Researcher: The target is a MoaD/ThiS family protein: MATQIVMDHSGDMRHHFDPTDAHASAEARRRFETLIAAGFTAAVRMRPGDVRRLTAFDPHADETVFFPRLVGG

The starting binder is a nanobody, numbered sequentially along its chain: QVQLVESGGGLVQAGGSLRLSCAASGSVSSILIVGWYRQAPGKERELVAAIDFVFGSIYYADSVKGRFTISRDNAKNTVYLQMNSLKPEDTAVYYCAAMTTTTFRLYWGQGTQVTVSS

Co-folded model of the target and the binder:
């Protein structure tokens, strides 16, 4: 079970999917790409307190967080 | 666990300014991003501004760009929302929310009322 967490207007929306299911993974990839195209930043936890920005869908990520279009940094 | 306390809300005339504060305590070193949300009566909650503690990026909703500024004071674990050129449509309860790197879960403050009169 993997999760995509989207910080949107209502808070943190969670999308759970089975990464071994090809249809579920394709949907998760499409969501990733849609959010990146809309300007969201994606990140994964490498270890507690340590996150890395993603620019491409990682089918092996346990939890991926998306937060709104950010400038700078 | 992160606890958030908002302050600085109140009543102000249109064209005026207010500064909201969001003081964080608890596991503050795990904070990834702090956002200000607002909700007016009968409306859906919206994300107004956010500041990312890890990558240093800032977000503003189109409705507040050029009028609101989000900032942080690292020494005080406090995030500010400077609200200038306030309009009656900015009237809402403003909530501070923080997401942690440990759970990617938002923690919410209790909210502070901002009322802008014409």
């Amino acid at each position: 079970m993997a999760t995509q967490i989207v910080m949107d207007h209502s808070g943190d929306m969670r999308h759970h999917f089975d990464p071994t299911d090809a249809h579920a993974s394709a949907e998760a990839r499409r969501r990733f790409e849609t959010l990146i195209a809309a300007g969201f930043t994606a990140a994964v936890r490498m270890r507690p307190g340590d996150v890395r920005r993603l620019t491409a869908f990682d089918p092996h990520a346990d939890e991926t967080v998306f937060f709104p279009r950010l400038v700078g940094g | 666990q992160v606890q958030l306390v908002e302050s600085g809300g109140g009543l102000v005339q249109a064209g005026g300014s207010l500064r909201l504060s969001c003081a964080a305590s608890g596991s503050v070193s795990s904070i990834l991003i702090v956002g200000w949300y607002r909700q007016a009566p009968g409306k859906e909650r919206e994300l107004v501004a956010a500041i990312d503690f890890v990558f240093g990026s800032i977000y503003y909703a189109d409705s507040v760009k050029g009028r609101f500024t989000i900032s942080r004071d690292n020494a005080k674990n406090t995030v500010y929302l400077q609200m200038n050129s306030l309009k009656p449509e900015d009237t809402a309860v403003y909530y501070c929310a923080a997401m942690t790197t440990t759970t990617f879960r938002l923690y919410w403050g209790q909210g502070t009322q901002v009322t802008v009169s014409s």

Where do they meet?

Modeller: The nanobody's CDR loops and framework cover target strands bearing M7, R14, R45, V51, V65 and F67, the D8–G11 loop, and the P68–G73 tail. Every structure and binding outcome here is computed, not measured. Each trial is compared with the template, the best design so far.

Researcher: In the binder's CDR2, Y59 lies against target P68, R69 and L70. What does Y59Q do?

Modeller: Predicted affinity holds steady, so the template stays. Glutamine gives up P68 but hydrogen-bonds to the R69 backbone, perhaps an even exchange.

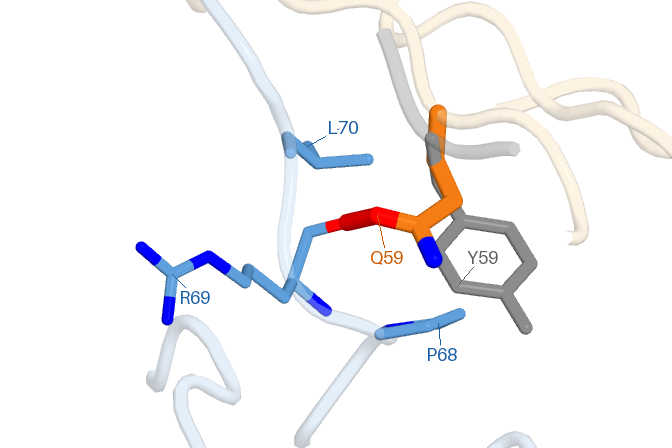
Y59Q beside target P68, R69 and L70, with the old side chain gray, the new one orange and target residues blue. The close-ups each come from a single predicted structure, whose polar contacts are dashed; a bond that most other predictions lack is treated as absent in the text.

Researcher: What about V28I with T102D? V28 in CDR1 has no lasting target contact, and T102 in CDR3 bonds through its backbone to target R45.

Modeller: The pair makes no predicted difference and is dropped. I28 is also out of contact, and D102 keeps the bond, which needs no particular side chain.

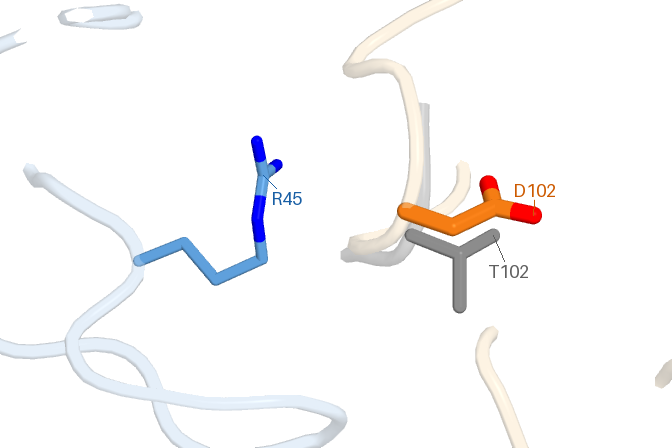
T102D with target R45.

Researcher: D52 in CDR2 rests against target F67 and L70. How does D52L fare?

Modeller: It is predicted to stabilize the complex greatly and enters the template. Leucine meets the same residues, while binder L32 gains target V51 and binder V54 shifts from V51 to D50. The likely benefit is that a nonpolar patch no longer has to accommodate a carboxylate, which is costly to strip of water.

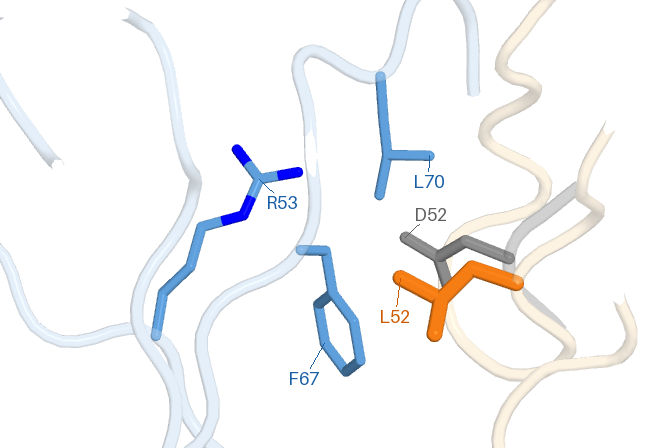
D52L near target R53, F67 and L70.

Researcher: And T103R, where the CDR3 threonine's backbone bonds to target R14?

Modeller: Predicted affinity falls, and the template is unchanged. R103 loses that bond and only grazes target R45, while binder T101 loses its bond to target G49. In this template, the loop seems to settle less well with arginine.

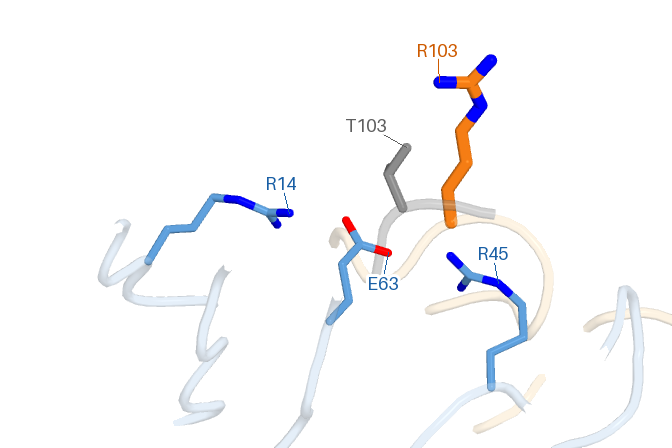
T103R with target R14, R45 and E63.

Researcher: G56 in CDR2 just brushes target G72 and G73. What happens with G56L?

Modeller: Predicted affinity stays level, so glycine remains. Leucine merely skims V71 through G73, apparently finding little surface to bury.

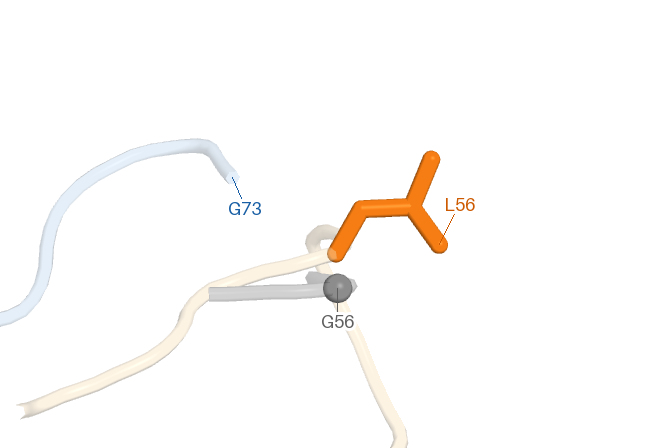
G56L beside target G73.

Researcher: Take V54I with L106E. V54 in CDR2 touches target D50, and L106 in CDR3 covers target G11 and D12.

Modeller: Together they are predicted to destabilize the complex severely and are discarded. The binder's placement becomes too uncertain to read contacts from. Glutamate beside D12 could be repelled, but the two substitutions are not separated.

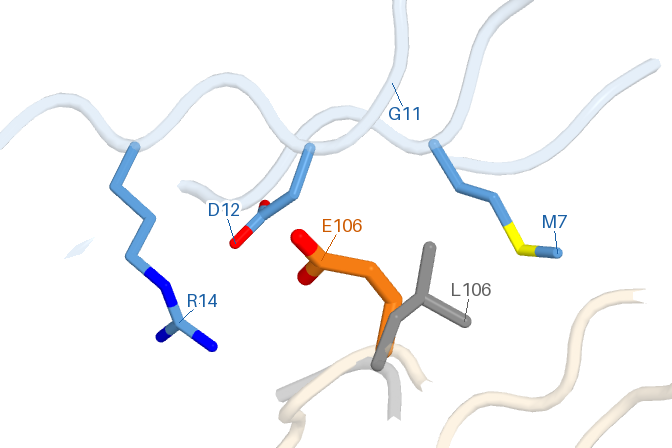
L106E with target M7, G11, D12 and R14.

Researcher: How about L32I with I58T? L32 in CDR1 contacts target V51 and F67, and I58 in CDR2 pairs backbone to backbone with target V71.

Modeller: Predicted affinity rises, and both join the template. I32 adds target D50, T58 keeps the pairing, and binder G56 gains a backbone bond to target G73. Isoleucine's branching may fit the patch better, though this trial alone cannot assign credit.

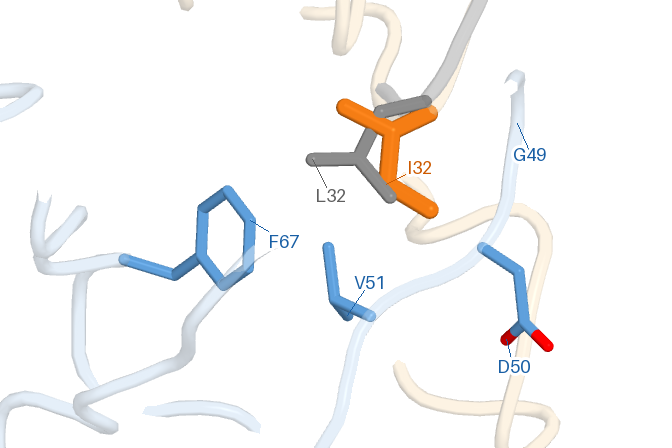
L32I among target G49, D50, V51 and F67.

Researcher: F55 in CDR2 leans on target V51 and R53. T101 in CDR3 touches and hydrogen-bonds to target R45 and G49. What do F55L and T101S do?

Modeller: Predicted stability is much the same, and neither is kept. L55 retains only a faint contact with target G73, while S101 preserves the hydrogen bonds with less packing. Those bonds may matter more than the ring or the methyl group.

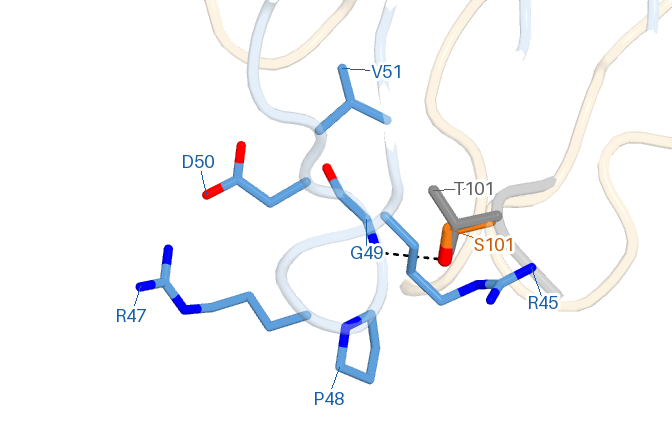
T101S with target R45 and R47 through V51.

Researcher: G56 now bonds to target G73, and R105 in CDR3 grazes target D12 and R14. What of G56L with R105K?

Modeller: Predicted affinity hardly moves, so the template stands. L56 keeps the backbone bond, and K105 is as peripheral as arginine was, suggesting neither side chain contributes much.

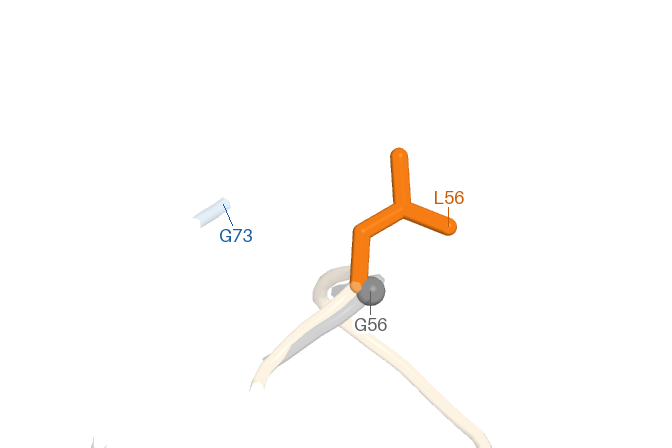
G56L next to target G73.

Researcher: Consider S57G with L106K. S57 in CDR2 sits against target L70, and L106 against target G11 and D12.

Modeller: Predicted affinity falls sharply, and both are rejected. G57 barely reaches the tail. K106 forms a salt bridge with D12 but leaves G11, and binder framework Y37 loses target D8 and H9. Glycine may loosen CDR2, or position 106 may need a nonpolar residue. Both charges tried there accompany large predicted losses, though each came with another substitution.

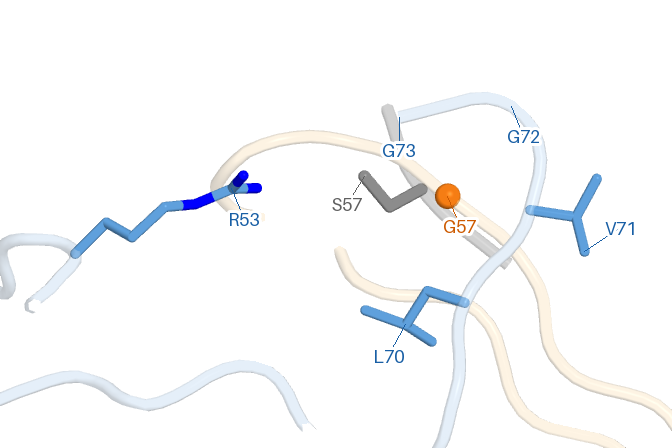
S57G with target R53 and L70 through G73.

Researcher: What does T102D do alone, given the threonine's backbone bond to target R45?

Modeller: It is predicted to leave stability unchanged and is not adopted. The bond persists, and aspartate forms no salt bridge with the arginine, so the contact again looks like a backbone matter.

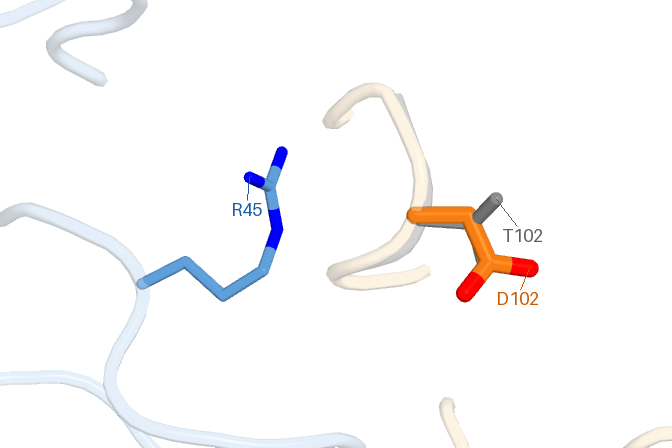
T102D beside target R45.

Researcher: M99 in CDR3 nestles against target V65. And M99W?

Modeller: It is predicted to destabilize the complex drastically, so methionine stays. No reliable binding arrangement emerges. A rigid indole probably cannot fit where the slender, flexible methionine does.

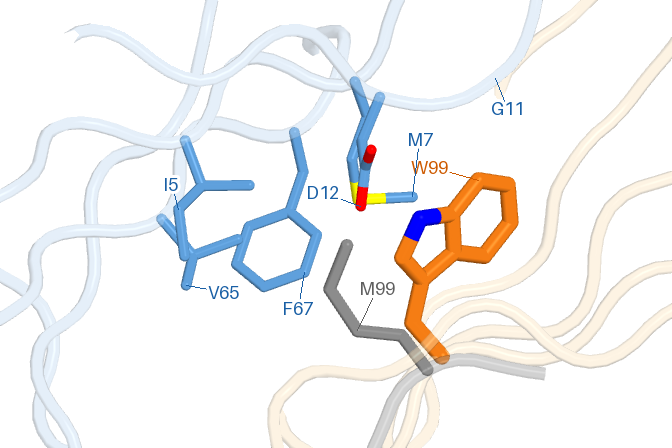
M99W with target I5, M7, G11, D12, V65 and F67.

Researcher: What about I32F with L52E? I32 touches target D50, V51 and F67, and L52 touches F67 and L70.

Modeller: Predicted affinity falls, and the template keeps I32 and L52. F32 trades D50 for G49 and V65, while E52 loses F67. A carboxylate returning to that nonpolar patch is a plausible cause, given D52L, although the phenylalanine may contribute.

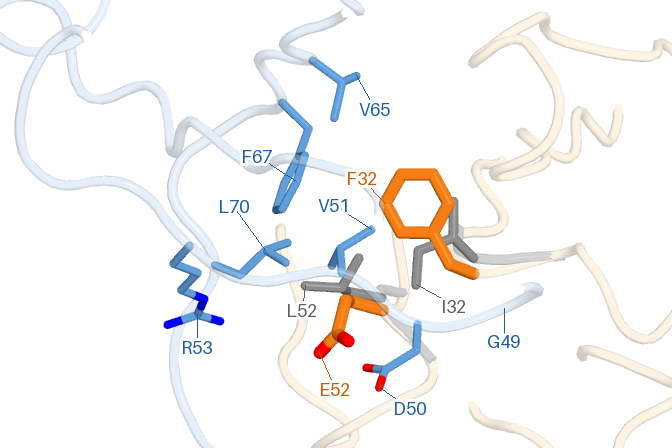
I32F and L52E with target residues including V51, V65, F67 and L70.

Researcher: V54 touches target D50, and F55 touches target V51 and R53. How do V54H and F55N fare?

Modeller: There is no clear predicted change, so they are set aside. H54 hydrogen-bonds to D50, and N55 withdraws to a glancing contact with target G73. This edge of CDR2 appears to tolerate polar residues.

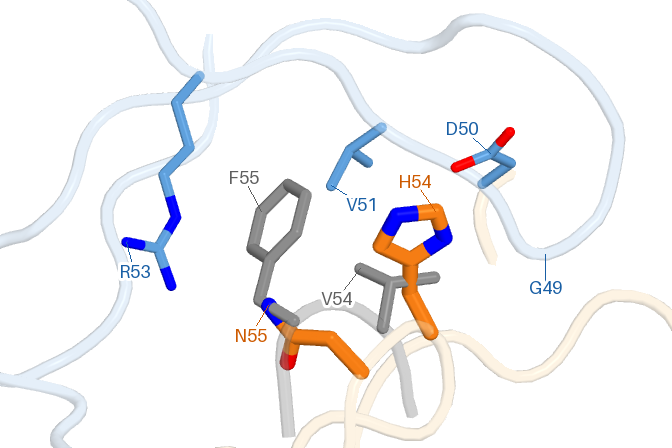
V54H and F55N with target G49, D50, V51 and R53.

Researcher: T58 pairs with the target V71 backbone. What does the reversal T58I do?

Modeller: Predicted affinity is about the same, and T58 stays. The pairing survives with either side chain, which points to L32I as the likelier source of their earlier joint gain.

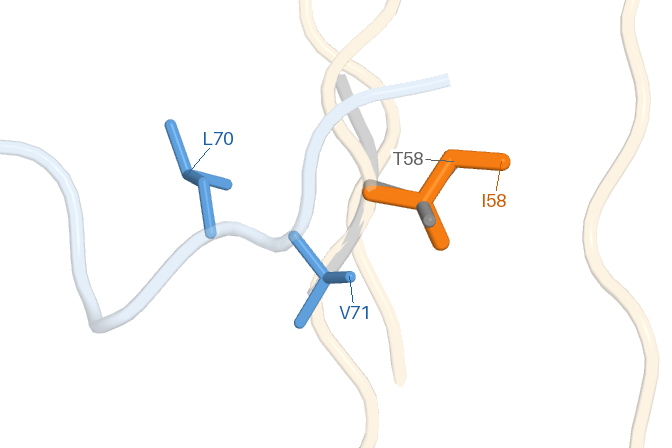
T58I beside target L70 and V71.

Researcher: And F55L with T103R? F55 contacts target V51 and R53, and the T103 backbone bonds to target R14.

Modeller: The pair is predicted to stabilize the complex and is carried forward. L55 only brushes target G73, and binder G56 loses its bond there. R103 now keeps the R14 bond and adds a salt bridge to target E63, which may explain the gain. Yet T103R alone lowered predicted affinity in an earlier template, so its value seems to depend on F55L or the intervening substitutions.

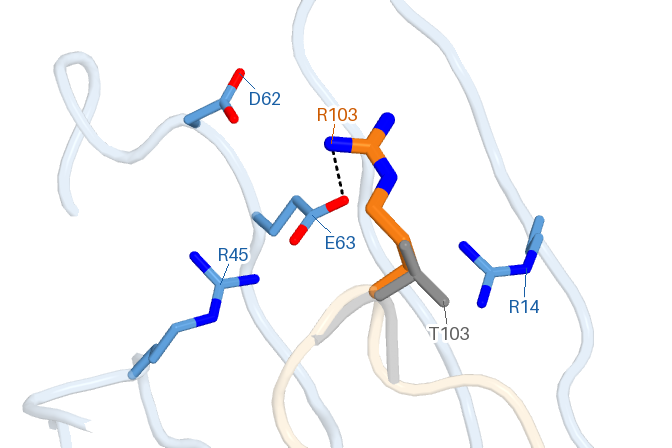
T103R with target R14, R45, D62 and E63.

Researcher: Which design is best overall?

Modeller: That one, carrying L32I, D52L, F55L, I58T and T103R. Its predicted affinity is far above the start's, and its interface is modelled with confidence: QVQLVESGGGLVQAGGSLRLSCAASGSVSSIIIVGWYRQAPGKERELVAAILFVLGSTYYADSVKGRFTISRDNAKNTVYLQMNSLKPEDTAVYYCAAMTTTRFRLYWGQGTQVTVSS

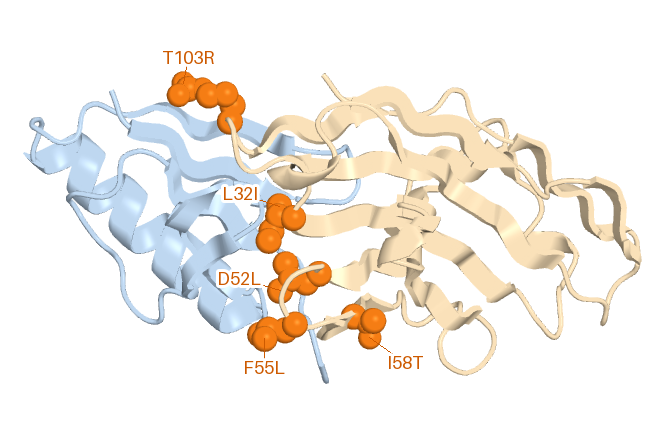
The final complex, target pale blue and binder pale orange, with side chains that differ from the start as orange spheres.

Researcher: So what does this target want from a binder?

Modeller: The predictions favor nonpolar cover for target V51, V65, F67 and L70. The clearest case is leucine at binder position 52, supported by isoleucine at 32 and methionine at 99. Binder I33, Y37, L47, F104 and W108 also line the interface, but were never varied.

Backbone hydrogen bonds link binder positions 101 through 104 to target R45 and R14, and position 58 to target V71. Arginine at 103 appears useful when it can reach target E63 while keeping its backbone bond. Binder positions 55, 56, 58, 59, 102 and 105 look comparatively tolerant.

The predictions argue against an acidic residue at binder position 52 and tryptophan at 99. More tentatively, they favor keeping S57 and leaving L106 uncharged, even when a charge there would offer a salt bridge.